# A nanobody against the LexA repressor, edit by edit

The starting design is a 120-residue nanobody that sits against a mostly helical surface of the LexA repressor from Planctomycetaceae. All structures and binding effects described here are predictions, not experimental findings.

Target sequence: MQTTDISTRKTLTEKQEAIYSFIKQEITQQRLSPTVREIAEQFGIRSSNGVMCHLRALERKGWIKRDHYLSRGITLIAEPVTQMITLTPGEAGCIGEIYLGCVGVKDRSVTLELIAPDTMGEVRKDP

Starting design: EVQLVESGGGLVQAGGSLRLSCAASGFTVSEHAMYWYRQAPGKEREWVAAITVKGRTMYADSVKGRFTISRDNSKNTVYLQMNSLKPEDTAVYYCNVSIDLGGGYELSYWGQGTQVTVSS

Predicted starting complex, target first:
């Protein structure tokens, strides 16, 4: 079965993959993004500018997002995946905490019910 | 002169184990992040594992839980313990170091590689 992914991520260099893996490990295990200094110490990089070059590349390539006002402001960007589900009116499915139901089909329009945590933001119609 | 010499490869049945060694000279392994990569025929070289200056270990998802990177500073050697080997792990395995000279300038050194072949 062929999965079609719409990826915003670009390929990392080998060193960038290791740095990303370290950042992910710190965020997921310690619940705290590493500082520039901590990354430098772990990877033997002599200057903050050297670390910043890698971080800018990771950000540009779509793997992280940085809040420039915070020393611990790195967050991971989740890669979107395409998943397919077929629902008839009255059927529903779930992914994690997200509930998606098919309410009805009328005049080439489909009415869906979405129940999701309030942290996901508002539903918008966008081309 | 910086040199990296890999050893310990060979032919092993699926489910088996091998331990690779990377003997380094011309630099101290504990002062740099050290890496393992692999390249299967017809595929791009891929990162496998890393050990940082402070001893943190990281792994590609495809090997996590099966492979362990380590180092012995007294022998200036880095290891890759490979357990639960699969035919997909068949590749030439390379040891690597990138030495940061400052100013965004790096020198990257590679060993000659050691062949790992996993039969089903």
């Amino acid at each position: 079965m062929q999965t079609t992914d719409i990826s915003t991520r670009k390929t990392l260099t080998e060193k960038q993959e290791a740095i990303y893996s370290f950042i992910k490990q710190e965020i997921t295990q310690q619940r705290l993004s590493p500082t520039v200094r901590e990354i430098a110490e772990q990877f033997g990089i002599r200057s903050s500018n050297g670390v910043m070059c890698h971080l800018r590349a990771l950000e540009r390539k779509g793997w992280i997002k940085r809040d420039h006002y915070l020393s611990r402001g790195i967050t991971l960007i989740a890669e979107p995946v395409t998943q397919m589900i077929t629902l008839t009116p009255g059927e529903a499915g779930c992914i994690g905490e997200i509930y998606l139901g098919c309410v009805g089909v009328k005049d080439r329009s489909v009415t869906l019910e979405l129940i999701a945590p309030d942290t996901m933001g508002e539903v918008r119609k966008d081309p | 002169e910086v040199q990296l010499v890999e050893s310990g490869g060979g032919l092993v049945q699926a489910g088996g184990s091998l331990r690779l060694s990377c003997a380094a000279s011309g630099f101290t392994v504990s002062e740099h992040a050290m890496y393992w990569y692999r390249q299967a025929p017809g595929k791009e070289r891929e990162w496998v594992a890393a050990i940082t200056v402070k001893g943190r270990t990281m792994y590609a998802d495809s090997v996590k839980g099966r492979f362990t990177i380590s180092r012995d500073n007294s022998k200036n050697t880095v290891y890759l313990q490979m357990n639960s080997l699969k035919p997909e792990d068949t590749a030439v395995y390379y040891c690597n170091v990138s030495i940061d000279l400052g100013g965004g300038y790096e020198l990257s050194y590679w060993g000659q590689g050691t062949q790992v072949t996993v039969s089903s």

Numbering runs sequentially along each chain, without an antibody scheme. The binder's Y35, Y37 and W47 lie along the target helix bearing E14, E17, A18 and S21. The target's F43 meets the binder's A33, T52 and M58, while binder residues 52 to 54, in CDR2, gather around its neighbour Q42. From CDR3, D100 reaches the target loop at I45 and R46, and E106 pairs with the target's K15.

Each design is built on the best one so far, called the baseline.

## The target's R46 loop and charged helix residues

The D100S variant's predicted grip on the target is looser than before. The aspartate rests against the target's I45 and hydrogen-bonds to R46 through its backbone. Serine keeps that backbone but is shorter and uncharged, so it may give up packing or attraction to the arginine. The variant cannot be placed reliably, and D100 stays.

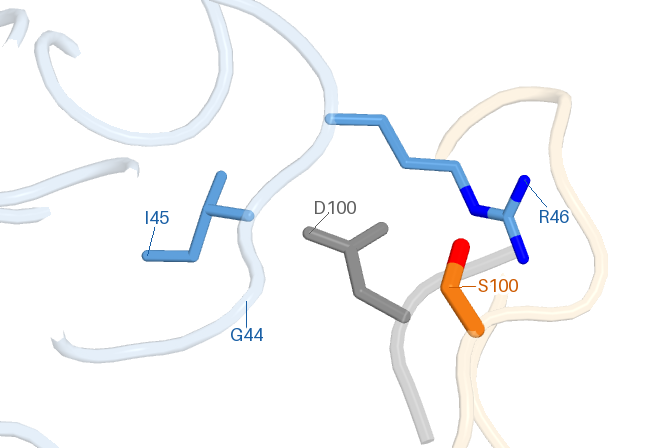
D100S overlaid on the baseline pose near the target's G44, I45 and R46, with the old side chain gray, the new one orange and target residues blue. The close-ups each come from a single predicted structure, whose polar contacts are dashed; the description keeps to bonds found in a majority of the models.

With A33P+R56I+E106M tried, modelled binding drops. In the baseline, A33 touches the target's F43, R56 hydrogen-bonds to Q25 and forms a salt bridge with E26, and E106 pairs with K15. Isoleucine and methionine cannot make salt bridges, and proline constrains the backbone. The new pose is uncertain and any of these could matter, so none is kept.

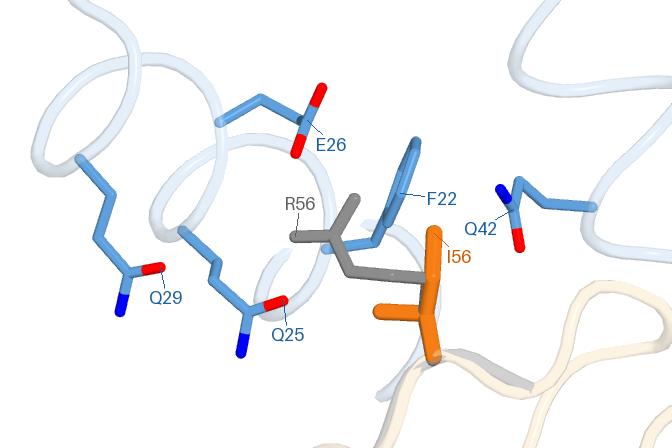
R56I overlaid on the baseline pose near the target's F22, Q25 and E26.

## Around the target's Q42, F43 and A18

Computed against the baseline, V53I is positive for binding. Both valine and isoleucine lean on the target's Q42 and share a backbone-to-backbone hydrogen bond with it. Isoleucine adds a carbon while keeping the branched shape. Elsewhere, the binder's D100 loses its packing against I45, so the contacts do not explain the gain. V53I joins the baseline.

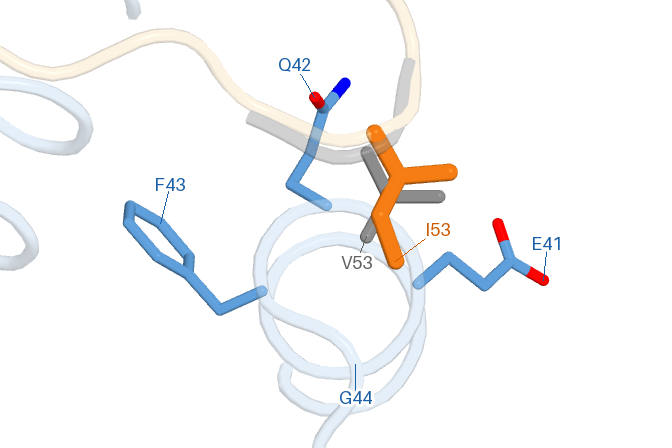
V53I beside the target's E41, Q42, F43 and G44.

Introducing E31T+Y35L+S98N sharply decreases predicted affinity. Beforehand, the binder's E31 has no lasting contact, Y35 covers the target's A18, and S98 only grazes K15. Leucine removes an aromatic ring, and asparagine adds bulk close to the target. Without a dependable pose these effects cannot be separated, and the baseline stands.

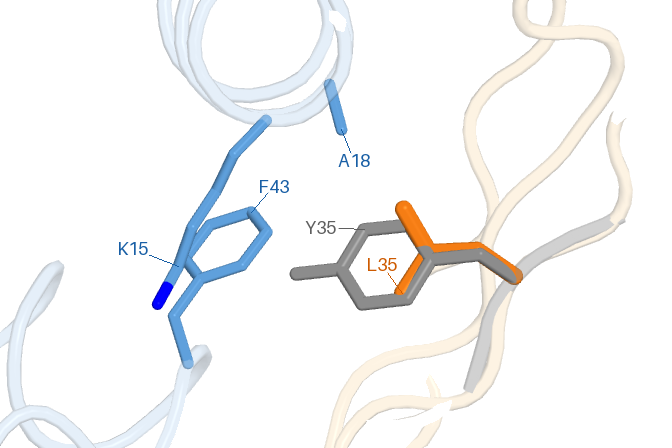
Y35L overlaid on the baseline pose near the target's K15, A18 and F43.

The A33E+T57L+Y59R variant's modelled grip is far looser. The baseline's A33 sits against the target's F43, T57 bonds to Q25 through its backbone, and Y59 brushes S21. A larger, charged glutamate plausibly fits poorly beside the phenyl ring, but it is not tested alone and no clear pose emerges. The edits are dropped.

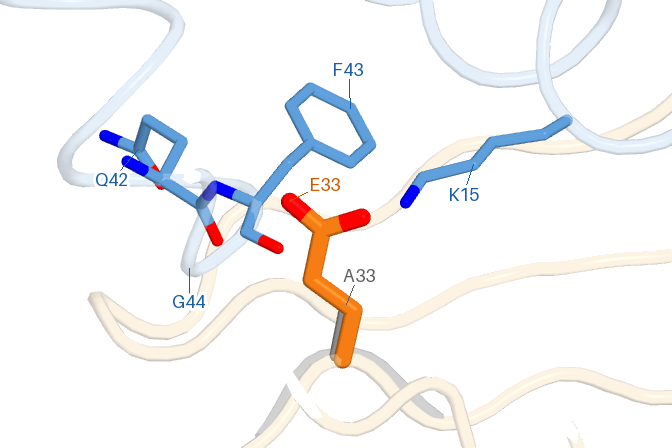
A33E overlaid on the baseline pose near the target's K15, Q42 and F43.

When T52I+K54Q+T57K is tried, computed binding falls steeply. The binder's T52 hydrogen-bonds to the target's Q42 and nestles against Q42 and F43, while K54 touches Q42 and the T57 backbone holds Q25. Isoleucine lacks threonine's hydroxyl, which may be part of the cost, although the variant's placement is unreliable. The baseline is unchanged.

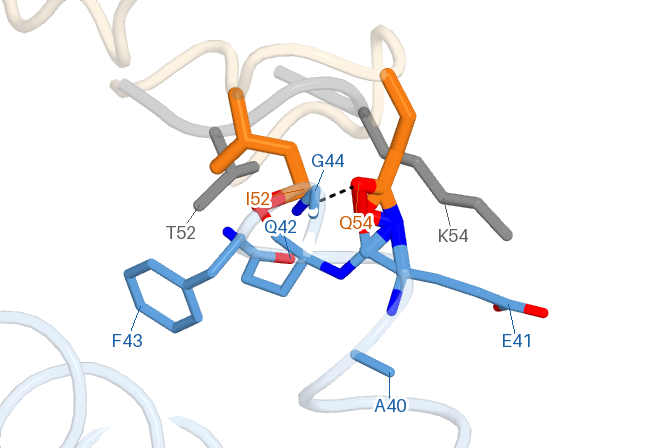
T52I and K54Q beside the target's E41, Q42 and F43.

Against the baseline, T52H+D100L+E106Y computes as strongly negative for binding. All the replaced residues make polar contacts: T52 with the target's Q42, D100 with R46, including its backbone, and E106 with K15. Removing acids that face basic residues probably hurts, and histidine may crowd position 52. No trustworthy pose confirms this, and the design is set aside.

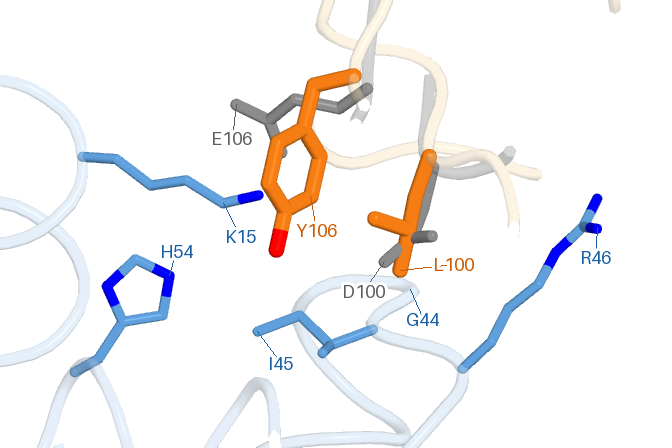
D100L and E106Y overlaid on the baseline pose near the target's K15, I45 and R46.

## CDR2 over the target's F22

Introducing E31T+R56V+M58L increases predicted affinity. Binder position 31 makes no steady contact either way. V56 keeps arginine's contact with the target's F22 but gives up the Q25 hydrogen bond and E26 salt bridge. L58 retains methionine's packing against S21, F22 and F43 and adds Q25, and the binder's K54 now touches E41.

Compact hydrophobic side chains seem to suit this aromatic patch, and an exposed salt bridge is often worth little because water competes for both charges. The credit belongs to the set, which becomes the baseline.

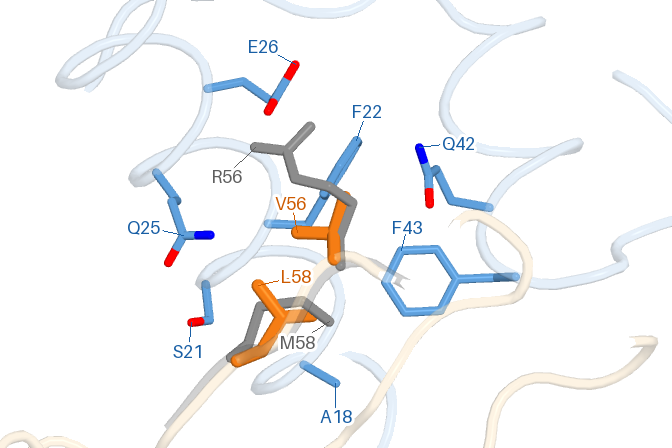
M58L and R56V beside the target's S21, F22, Q25, E26 and F43.

## Across the face, from the target's K15 to R46

The Y35L+S98N+E106D variant's predicted grip is much looser than before. In the baseline, Y35 meets the target's A18, S98 has no persistent contact, and E106 pairs with K15. The new contacts cannot be read with confidence. Y35L and S98N have now fared badly together twice, which casts suspicion on the pair without distinguishing them. Nothing carries forward.

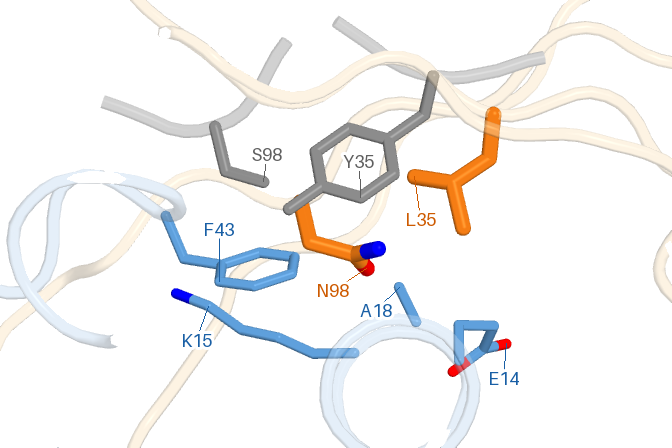
Y35L and S98N beside the target's E14, K15, A18 and F43.

With T52Y+V56L+G102Y tried, modelled binding drops heavily. Each edit enlarges a binder residue: T52 against the target's Q42 and F43, V56 against F22, and G102 at the fringe of R46. Crowding, or the loss of glycine's flexibility, is a reasonable guess, but the pose is unresolved. The baseline holds.

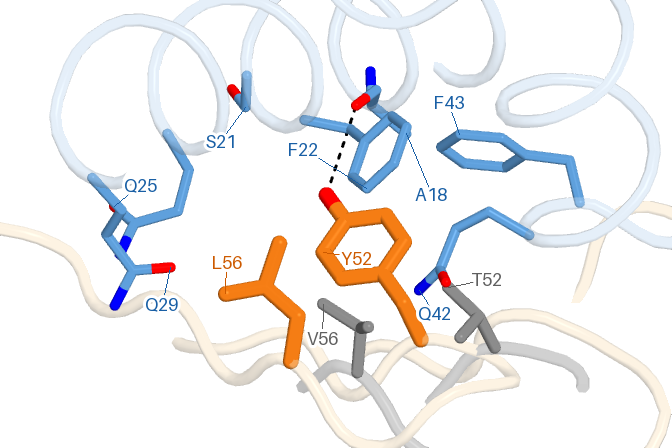
T52Y and V56L beside the target's F22, Q25, Q42 and F43.

The computed effect of Y35F+D100L+L101I is strongly negative for binding. The baseline's Y35 touches the target's A18, while D100 and L101 both hydrogen-bond to R46. The variant has no settled placement and is discarded. Every design that replaces D100 has lost ground, suggesting that the acid matters, though only D100S tests it alone.

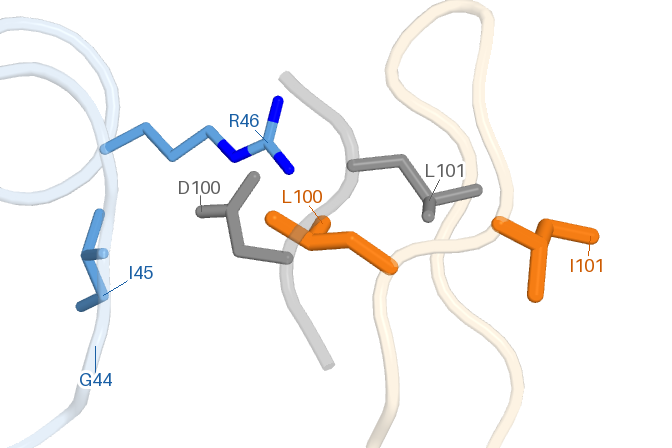
D100L and L101I beside the target's G44, I45 and R46.

Introducing H32D+K54R+V56R greatly decreases predicted affinity. The binder's H32 has no stable partner, K54 lies against the target's E41 and Q42, and V56 against F22. K54R preserves charge and V56R restores a residue that earlier baselines carried, so the old contacts do not explain so large a loss. The new ones are uncertain, and the edits are left behind.

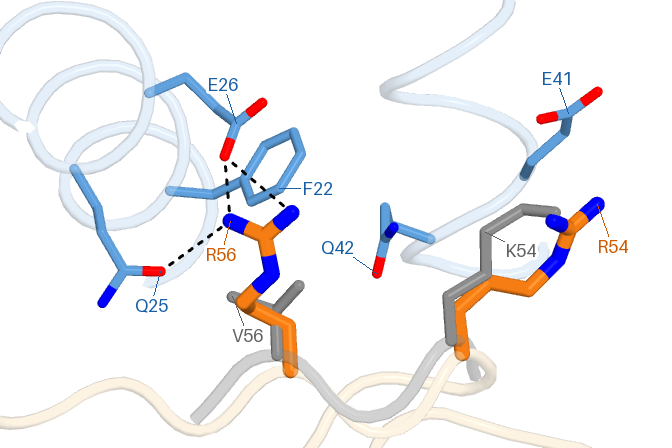
V56R and K54R beside the target's F22, Q25, E26, E41 and Q42.

## The target's helix at E14 and K15

The H32E+Y35L+E106D variant's modelled grip is far tighter than before. The binder's E32, like the histidine, makes no steady contact. L35 keeps the target's A18 and also reaches E14, while the shorter D106 keeps the K15 salt bridge and now packs against that lysine.

The wider interface shifts too. The binder's I53 gains contact with F43, N96 with E14, and D61 forms a salt bridge with K24. The binder's R45 loses its salt bridge to E14, W47 leaves A18, and K54 leaves E41. Smaller side chains may let the nanobody seat differently, and all three edits enter the baseline.

Compare Y35L+S98N+E106D, which does far worse from the same parent. S98N now looks the likelier liability there, although a benefit from H32E cannot be excluded.

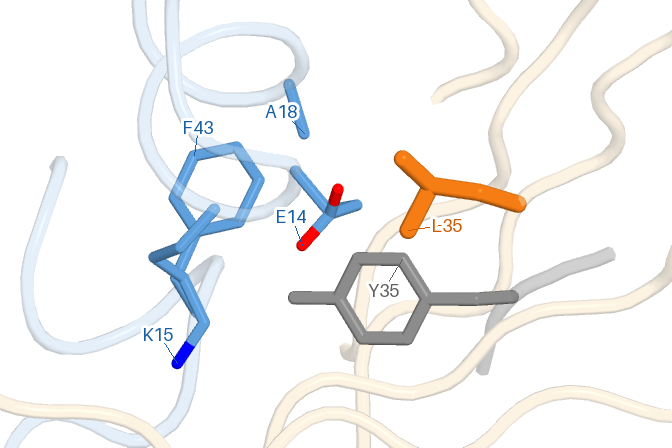
Y35L beside the target's E14, K15, A18 and F43.

When S108N is tried, predicted binding holds about steady. Serine already hydrogen-bonds to the target's E14, and asparagine keeps that bond while adding some packing. Either polar residue appears adequate, and an extra contact need not bring a gain. S108 stays.

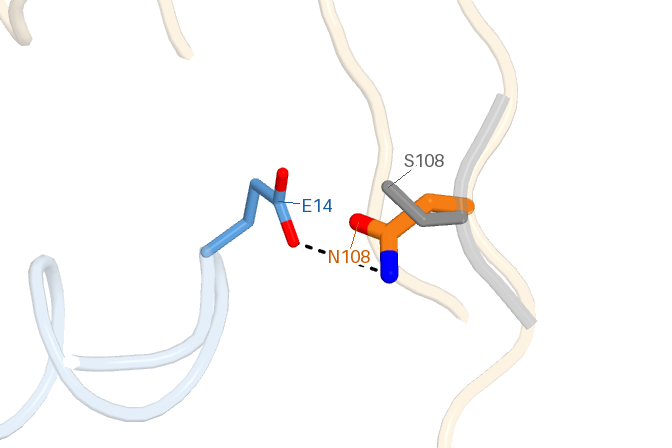
S108N beside the target's E14.

## CDR1 and CDR2 beside the target's F43

Computed against the baseline, A33H+I53K+T57H is strongly negative for binding. The binder's A33 and I53 both touch the target's F43, I53 also holds Q42, and the T57 backbone bonds to Q25. Histidine may be too large at 33, and lysine brings charge to a nonpolar contact. With no reliable pose the cause stays open, and the baseline is retained.

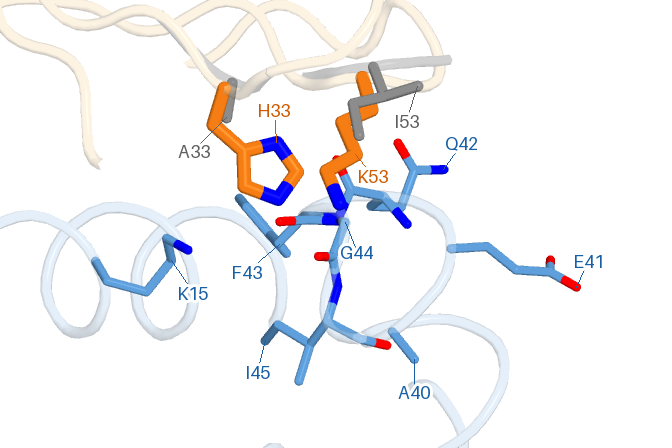
A33H and I53K overlaid on the baseline pose near the target's E41, Q42, F43 and G44.

## The whole interface

The best design carries E31T+H32E+Y35L+V53I+R56V+M58L+E106D. It is predicted to bind far better than the start, with a confidently modelled interface.

Final design: EVQLVESGGGLVQAGGSLRLSCAASGFTVSTEAMLWYRQAPGKEREWVAAITIKGVTLYADSVKGRFTISRDNSKNTVYLQMNSLKPEDTAVYYCNVSIDLGGGYDLSYWGQGTQVTVSS

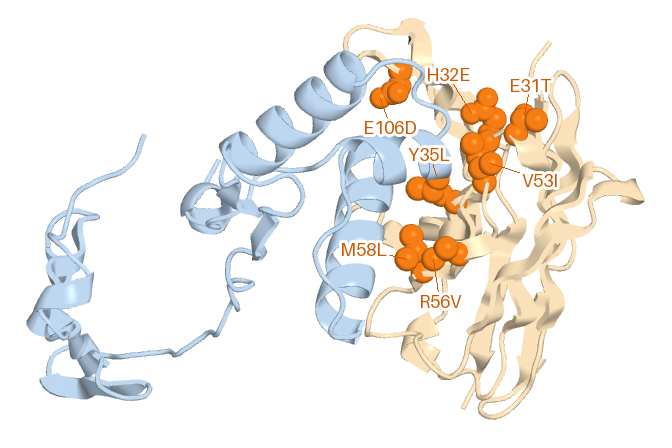
The final complex, with the target pale blue, the binder pale orange and the side chains that differ from the start as orange spheres.

The predictions favor modest hydrophobic side chains over the target's aromatic residues: the binder's A33 and I53 against F43, and V56 and L58 against F22. Only V53I is shown to help by itself. They also favor keeping the small, hydrogen-bonding T52 at the target's Q42, with the T57 backbone bonded to Q25.

Along the target's E14 to K24 helix, the favored binder packs with L35, Y37, W47 and W110, offers E14 a polar side chain from position 108, and meets K15 and K24 with the acids D106 and D61. It keeps D100 beside the target's I45 and R46 loop.

The predictions argue against replacing D100. More tentatively, since these edits come only in groups, they argue against bulk or charge at binder position 33, larger residues at 52, asparagine at 98, and losing the acid at 106.